User: The target is the archaeal 50S ribosomal protein L7Ae: MEVNMDLNADIPKEVVSKAYEAAAVASKTGKIKKGINEVTKAIERGVAKLVLVAKDVNPKEIVMHLPALCDEKDIILVPVPTKEELASNVGLNIPTSAVAIIQEGDSKQLIKEITAKLKK
The starting nanobody, numbered sequentially, is: QVQLQESGGGLVQAGGSLRLSCAASGRTSSIWIMGWFRQAPGKEREFVATVFPSYGTIVYADFVKGRFTLSRDNAKNMVYLQMNSLKPEDTAVYYCGAMLFGVRVKSVEKYDYWGQGTQVTVSS

Co-folded model of the target and the binder:
Amino acid sequence: MEVNMDLNADIPKEVVSKAYEAAAVASKTGKIKKGINEVTKAIERGVAKLVLVAKDVNPKEIVMHLPALCDEKDIILVPVPTKEELASNVGLNIPTSAVAIIQEGDSKQLIKEITAKLKK
Amino acid sequence: QVQLQESGGGLVQAGGSLRLSCAASGRTSSIWIMGWFRQAPGKEREFVATVFPSYGTIVYADFVKGRFTLSRDNAKNMVYLQMNSLKPEDTAVYYCGAMLFGVRVKSVEKYDYWGQGTQVTVSS
Repeated sequence: MEVNMDLNADIPKEVVSKAYEAAAVASKTGKIKKGINEVTKAIERGVAKLVLVAKDVNPKEIVMHLPALCDEKDIILVPVPTKEELASNVGLNIPTSAVAIIQEGDSKQLIKEITAKLKK
Repeated sequence: QVQLQESGGGLVQAGGSLRLSCAASGRTSSIWIMGWFRQAPGKEREFVATVFPSYGTIVYADFVKGRFTLSRDNAKNMVYLQMNSLKPEDTAVYYCGAMLFGVRVKSVEKYDYWGQGTQVTVSS
């Protein structure tokens, strides 16, 4: 009986959905940064509370630094399916590769739930 | 429900090379992160290298940067650690670990599954 291993395993859909909701809520009641450069700066400065990065970015070199940087700063990075879904959830009409929540606003409980699920 | 099997360890002279392999089986679709750790006698298990599969990002411990290269073969469900320019202080049992749904990839306590380890001995 063969067993498949998929090293590109997806984050559970419920975590992705909560991350999208957290970003949407923070965009309205808090503050977010959009785009790879602004997100990178927010992570480096230690002000990012949650980071969402699209998995369909091409070339991947554009975002490859983000997972290690987030891990170093103890910031949760949630991979999300597409740039288009990410953009629509934060009210943008163009594809968006990355979003950082820098002020939670009303998303604080959602972020706590995501943290508990991912950090155990 | 994840099993990890390391191989490729052995005895090598200083300056030599070894390639470690880790095969994963079972419910591997849940694996978020796979990484390499090592434990020398009398020391705590410590981080060596890991890969973030979704983005292809590889992170190395400071002590191995430049000498070790992590790679993977998705078709074979394998992760490899190519170790070059080996030194006696690299002598340790090397472990493959897997983390289900988590973060803090350098933290030993966050890994859910471990292999049995493979001994690497570097003689002077």
How does it sit?

Model: The binder's CDR1 covers the target's M5, L7 and I11, while CDR2 lies against the helix bearing P67 and D71. CDR3 reaches that D71 and the target's C-terminus. The structures, and every verdict on whether binding rises, falls or holds, are computed rather than measured.

User: What about S to N at position 30, S to G at position 54 and G to T at position 56?

Model: S30 and G56 graze the target's A9 and M64, and S54 makes a backbone hydrogen bond with its K60. This candidate is predicted to bind far more weakly. No reliable pose emerges, and no single edit can be blamed.

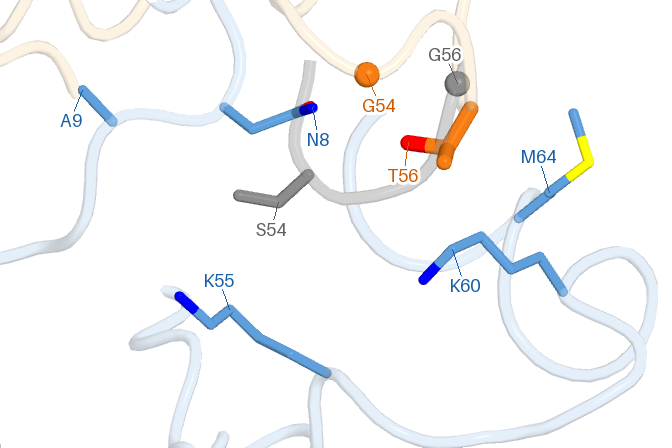
Edits at 54 and 56, overlaid on the earlier pose near target K55, K60 and M64, with old side chains gray, new ones orange and target residues blue. Dashes in these pictures mark polar contacts in a single prediction; the text goes by what most predictions agree on, which may be fewer bonds.

User: And S to R at position 30, M to F at position 34 and M to Y at position 99?

Model: S30 skims target A9, M34 rests on target M5 and L7, and M99 has no stable contact. The candidate is far inferior by the score, with an uncertain pose. Three bulkier residues may crowd the fit.

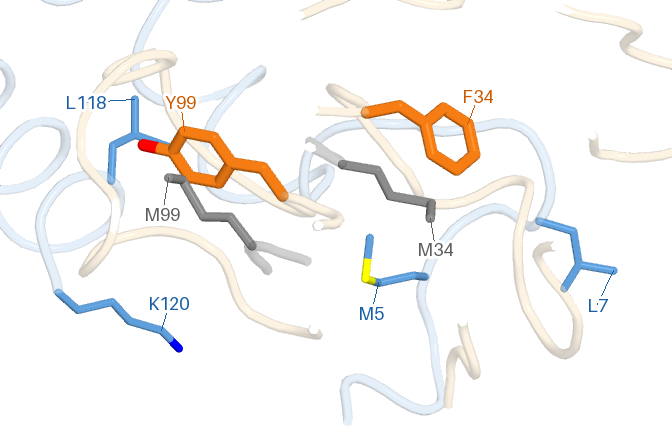
Edits at 34 and 99, with target M5, L7, L118 and K120.

User: F to Y at position 52, S to E at position 54 and F to L at position 101?

Model: F52 lies against target P67 and D71, S54 bonds to target K60, and F101 meets target P12. Predicted binding is much weaker. Without a dependable pose, the cause stays open.

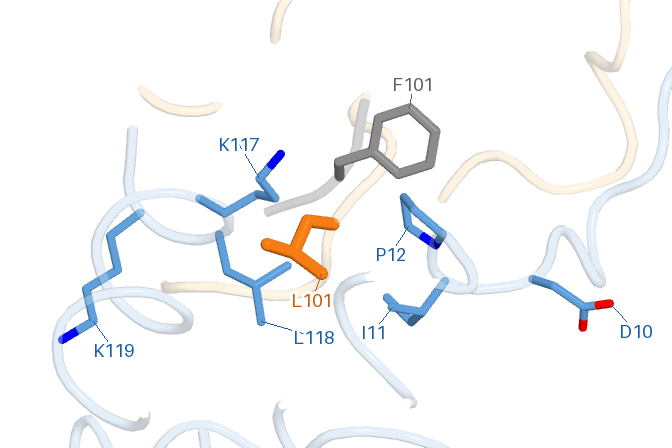
The edit at 101, overlaid on the earlier pose near target I11, P12 and L118.

User: K to E at position 110?

Model: K110 hydrogen-bonds to the backbone of target K119. By the score, this candidate is far inferior. It finds no settled pose, perhaps because glutamate cannot donate that bond.

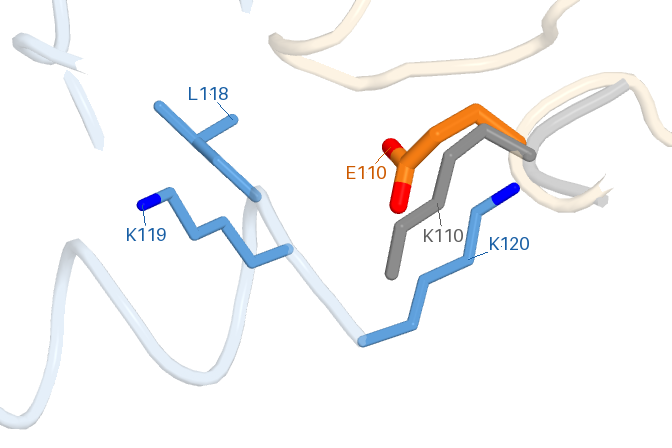
The edit at 110, overlaid on the earlier pose near target K119 and K120.

User: P to L at position 53 with Y to F at position 55?

Model: P53 touches target L7. Y55 nestles among the target's V53, A54, K55, V63, P67 and P79, hydrogen-bonding to the V53 backbone. The pair is predicted to bind more tightly and becomes the baseline.

Both new residues keep the packing, though that bond disappears. The pose shifts: binder S29 gains a backbone bond with target D10, and binder V59 leaves target A68. Greasier side chains may suit these largely nonpolar sites, but the credit cannot be divided.

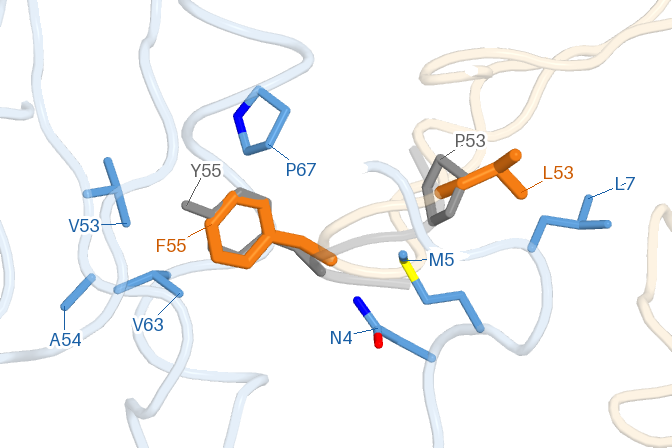
Edits at 53 and 55, with target L7, V53, V63 and P67.

User: G to T at position 102?

Model: G102 brushes target L118. Binding is predicted to weaken. Threonine only grazes target D71, and binder D112 loses its salt bridge to target K120, so a branched side chain may displace the loop.

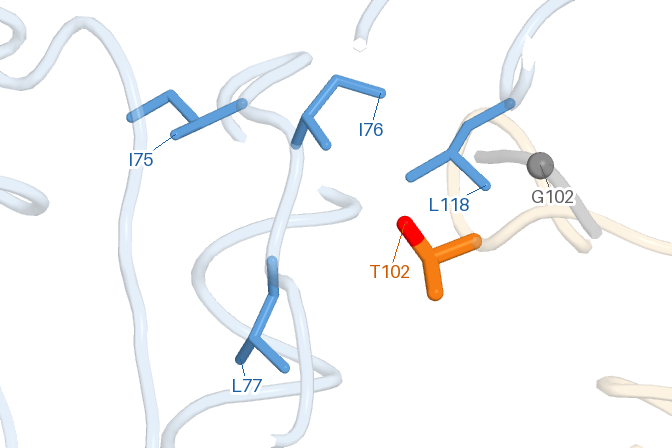
The edit at 102, with target I76, L77 and L118.

User: S to R at position 107?

Model: S107 has no lasting target contact. The score is essentially unchanged, and the baseline stays. Arginine finds no partner either. Binder F101 gains target V15, while binder R104 meets the like-charged target K119, effects that may cancel.

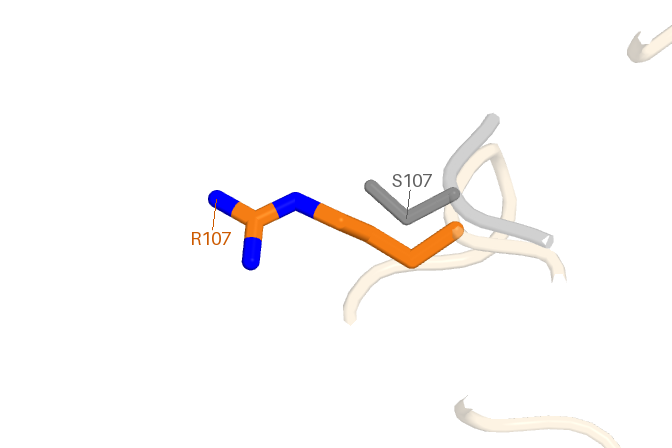
The edit at 107, with no target residue close enough to draw.

User: R to S at position 104?

Model: R104 makes a backbone hydrogen bond with target D71 and a salt bridge with target D74. The candidate is predicted to bind far more weakly. Serine cannot form that bridge, but no trustworthy pose shows whether this is the cause.

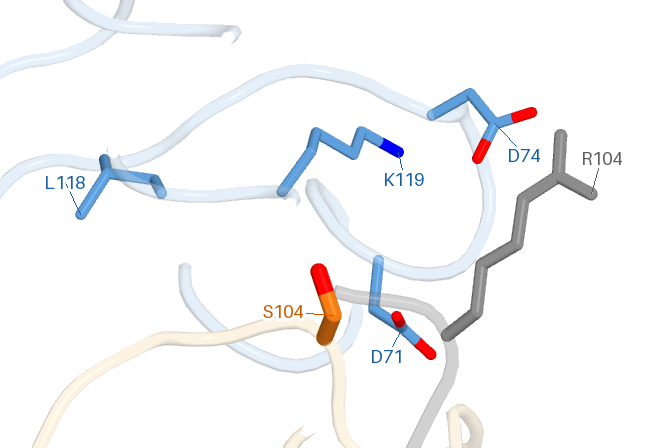
Serine at 104, with target D71, D74 and K119.

User: R to G at position 104?

Model: This replaces the same arginine, with its links to target D71 and D74. Glycine is superior by the score and enters the baseline. The backbone bond survives without the salt bridge, so the bridge is dispensable. Glycine may permit a backbone shape that serine disfavors.

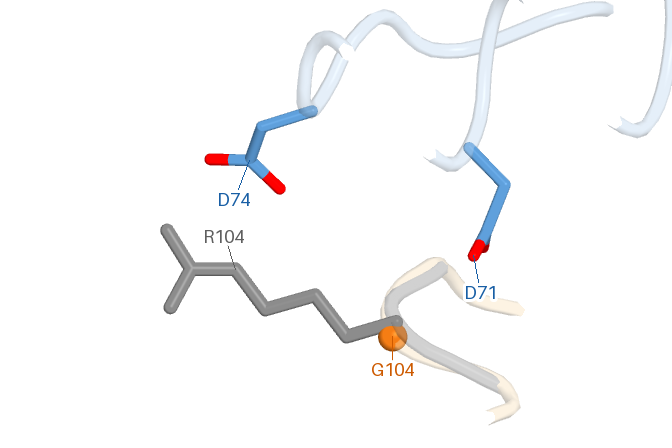
Glycine at 104, with target D71 and D74.

User: T to I at position 57?

Model: T57 hydrogen-bonds to the backbone of target M64 and touches target P67. Much weaker binding is predicted, with no convincing pose. Isoleucine keeps the branching but lacks the hydroxyl, which probably anchors CDR2.

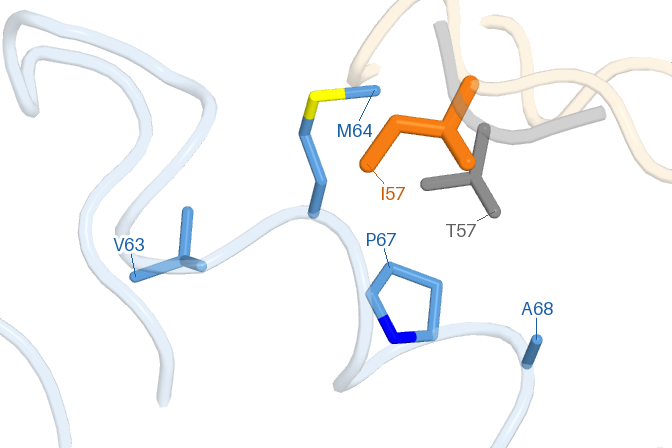
The edit at 57, with target M64 and P67.

User: F to M at position 55?

Model: F55 fills the pocket around target V53, V63 and P67. Methionine is inferior by the score. It keeps those contacts but loses target A54, K55 and P79, suggesting that a flexible chain fills the space less well than a ring.

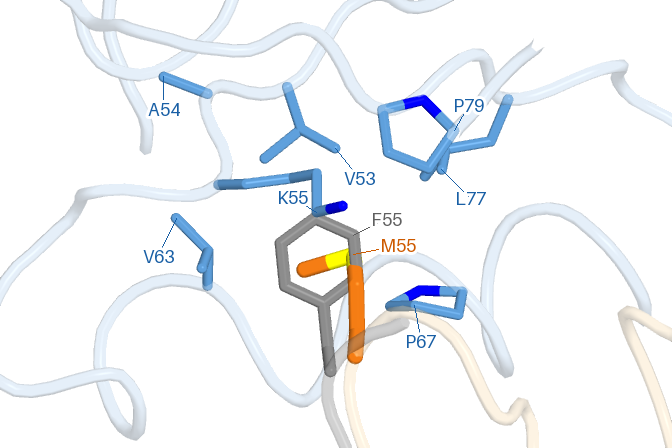
The edit at 55, with target V53, A54, K55, V63, P67 and P79.

User: F to V at position 52?

Model: F52 now spans target P67, A68 and D71. This candidate is predicted to bind far more weakly. Valine reaches only P67, and binder W32 loses target I11. It seems too short to cover the helix.

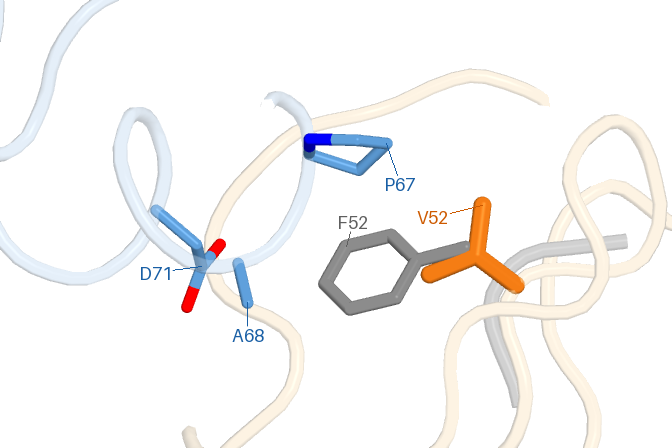
Valine at 52, with target P67, A68 and D71.

User: F to Y at position 52 on its own?

Model: The old ring covers that same stretch of helix. By the score tyrosine is inferior, though less so than valine. It holds target P67 and A68 but loses D71, perhaps because the added hydroxyl nudges the ring aside.

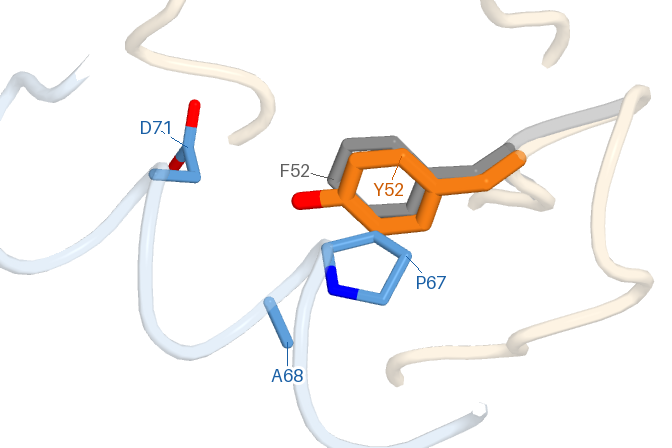
Tyrosine at 52, with target P67, A68 and D71.

User: S to M at position 29 with F to M at position 55?

Model: S29 bonds to target D10 through both backbone and side chain, and F55 occupies its pocket. The prediction is weaker binding. M29 keeps only the backbone bond, and M55 again loses target A54, K55 and P79. The edit at 55 hurts by itself, so the effect at 29 is unclear.

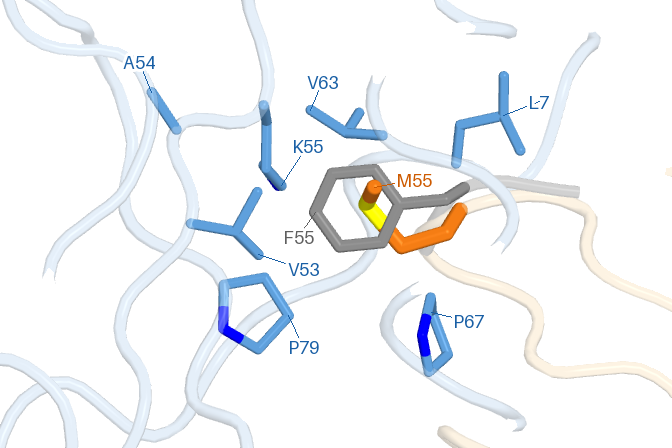
The edit at 55, with target L7, V53, V63, P67 and P79.

User: S to A at position 54, V to L at position 103 and S to R at position 107?

Model: S54 now touches target P79, V103 lies on target D74 and I76, and S107 has no steady partner. Together the edits are predicted to bind more tightly, and all join the baseline.

A54 grazes target A9 and P79, L103 adds target I75, and R107 forms a salt bridge with target D74. Binder F101 also gains target I11 and L77. Arginine at 107 was neutral earlier, so losing R104 may have freed D74 for it, but no edit is isolated on this baseline.

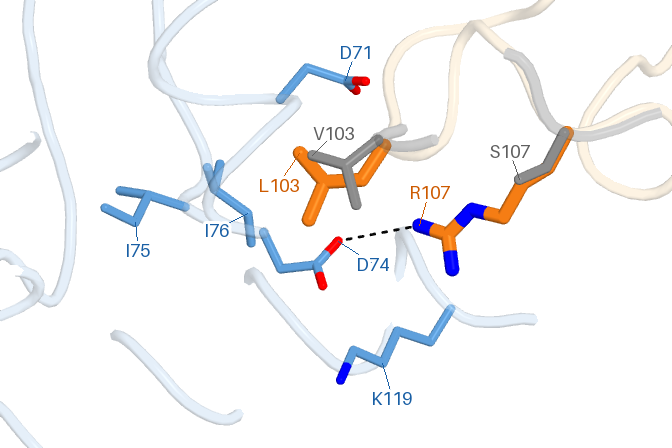
Edits at 103 and 107, with target D74, I75 and I76.

User: F to I at position 101?

Model: F101 now sits among the target's I11, V15, I76, L77, V78 and L118. The edit is inferior by the score. Isoleucine retains only L118, and binder S29 loses backbone bonds to target D6 and A9. This pocket apparently needs the ring's reach.

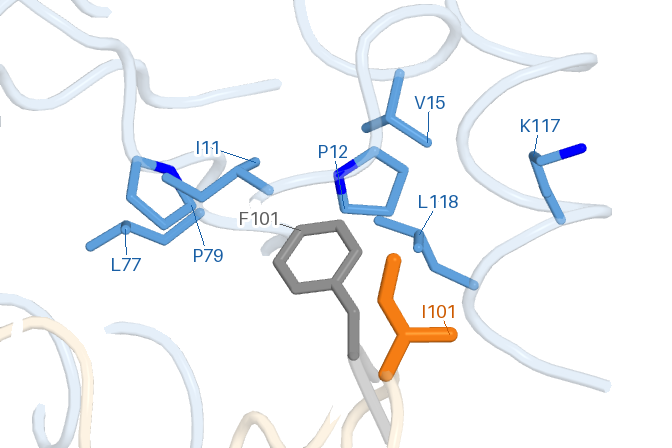
The edit at 101, with target I11, V15, L77 and L118.

User: T to R at position 28?

Model: T28 rests on target M5 and hydrogen-bonds to the backbone there and at D6. Predicted binding is about the same, so the baseline stands. Arginine makes no stable contact, and binder S29 loses bonds to target D6 and A9. Binder V2 and N74 pick up target M5 and N8, respectively, possibly compensating.

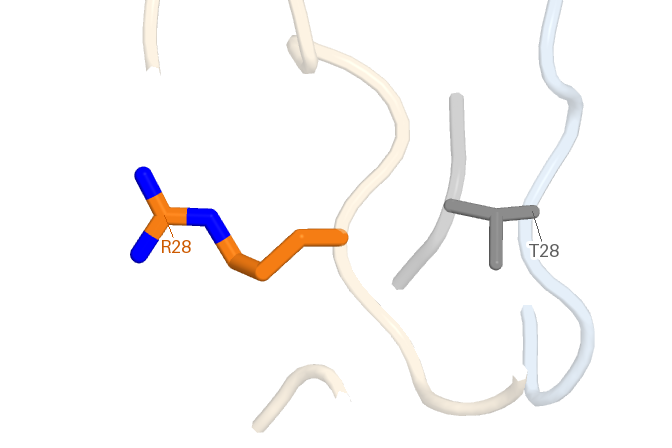
The edit at 28, with the old binder overlaid on the new pose and no target residue close enough to draw.

User: F to T at position 101 with G to S at position 102?

Model: F101 fills its hydrophobic pocket, while G102 skims target D71 and L118. This candidate is far inferior by the score. T101 and S102 hydrogen-bond to the target backbone at L118 and L77, respectively, but the packing at 101 shrinks to L118 alone. The polar bonds probably cannot repay the lost burial.

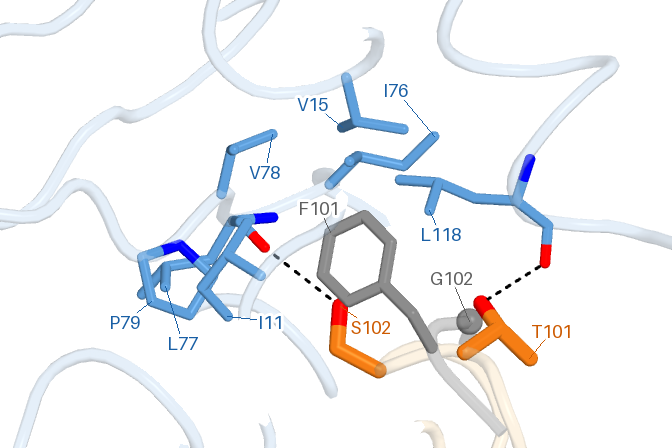
Edits at 101 and 102, with target I11, V15, L77 and L118.

User: Which design comes out best?

Model: The baseline carrying L53, A54, F55, L103, G104 and R107: QVQLQESGGGLVQAGGSLRLSCAASGRTSSIWIMGWFRQAPGKEREFVATVFLAFGTIVYADFVKGRFTLSRDNAKNMVYLQMNSLKPEDTAVYYCGAMLFGLGVKRVEKYDYWGQGTQVTVSS
It is predicted to bind far more tightly than the start, with a confidently modelled interface.

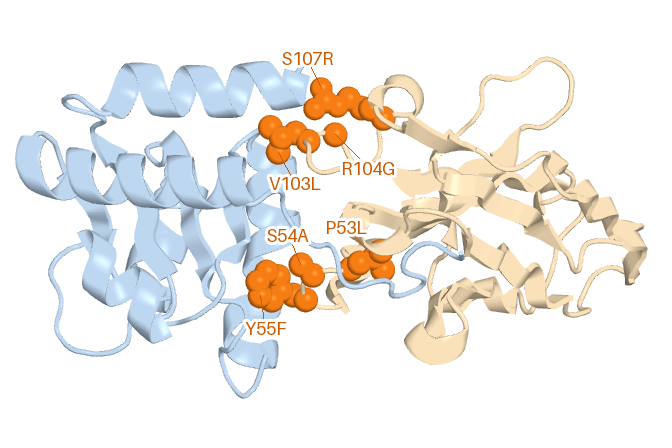
The final complex, with the target pale blue, the binder pale orange and changed side chains as orange spheres.

User: What does this target want from a binder?

Model: The predictions favor phenylalanine at three binder positions: 52 across the target's P67 helix, 55 in its V53 and V63 pocket, and 101 among its I11, V15 and L118. Leucines at 53 and 103 cover target L7 and I76, although both arrived alongside other edits.

Polar contacts surround this core. Binder S29 pairs with the target's N-terminal backbone, T57 bonds to target M64, the backbone at 104 and 105 holds target D71, and R107 meets target D74. Glycine is favored at 102 and 104, while position 28 tolerates arginine.

The predictions argue against smaller or nonaromatic replacements for the three rings, tyrosine at 52, isoleucine at 57, serine at 104 and, at least in the starting pose, glutamate at 110.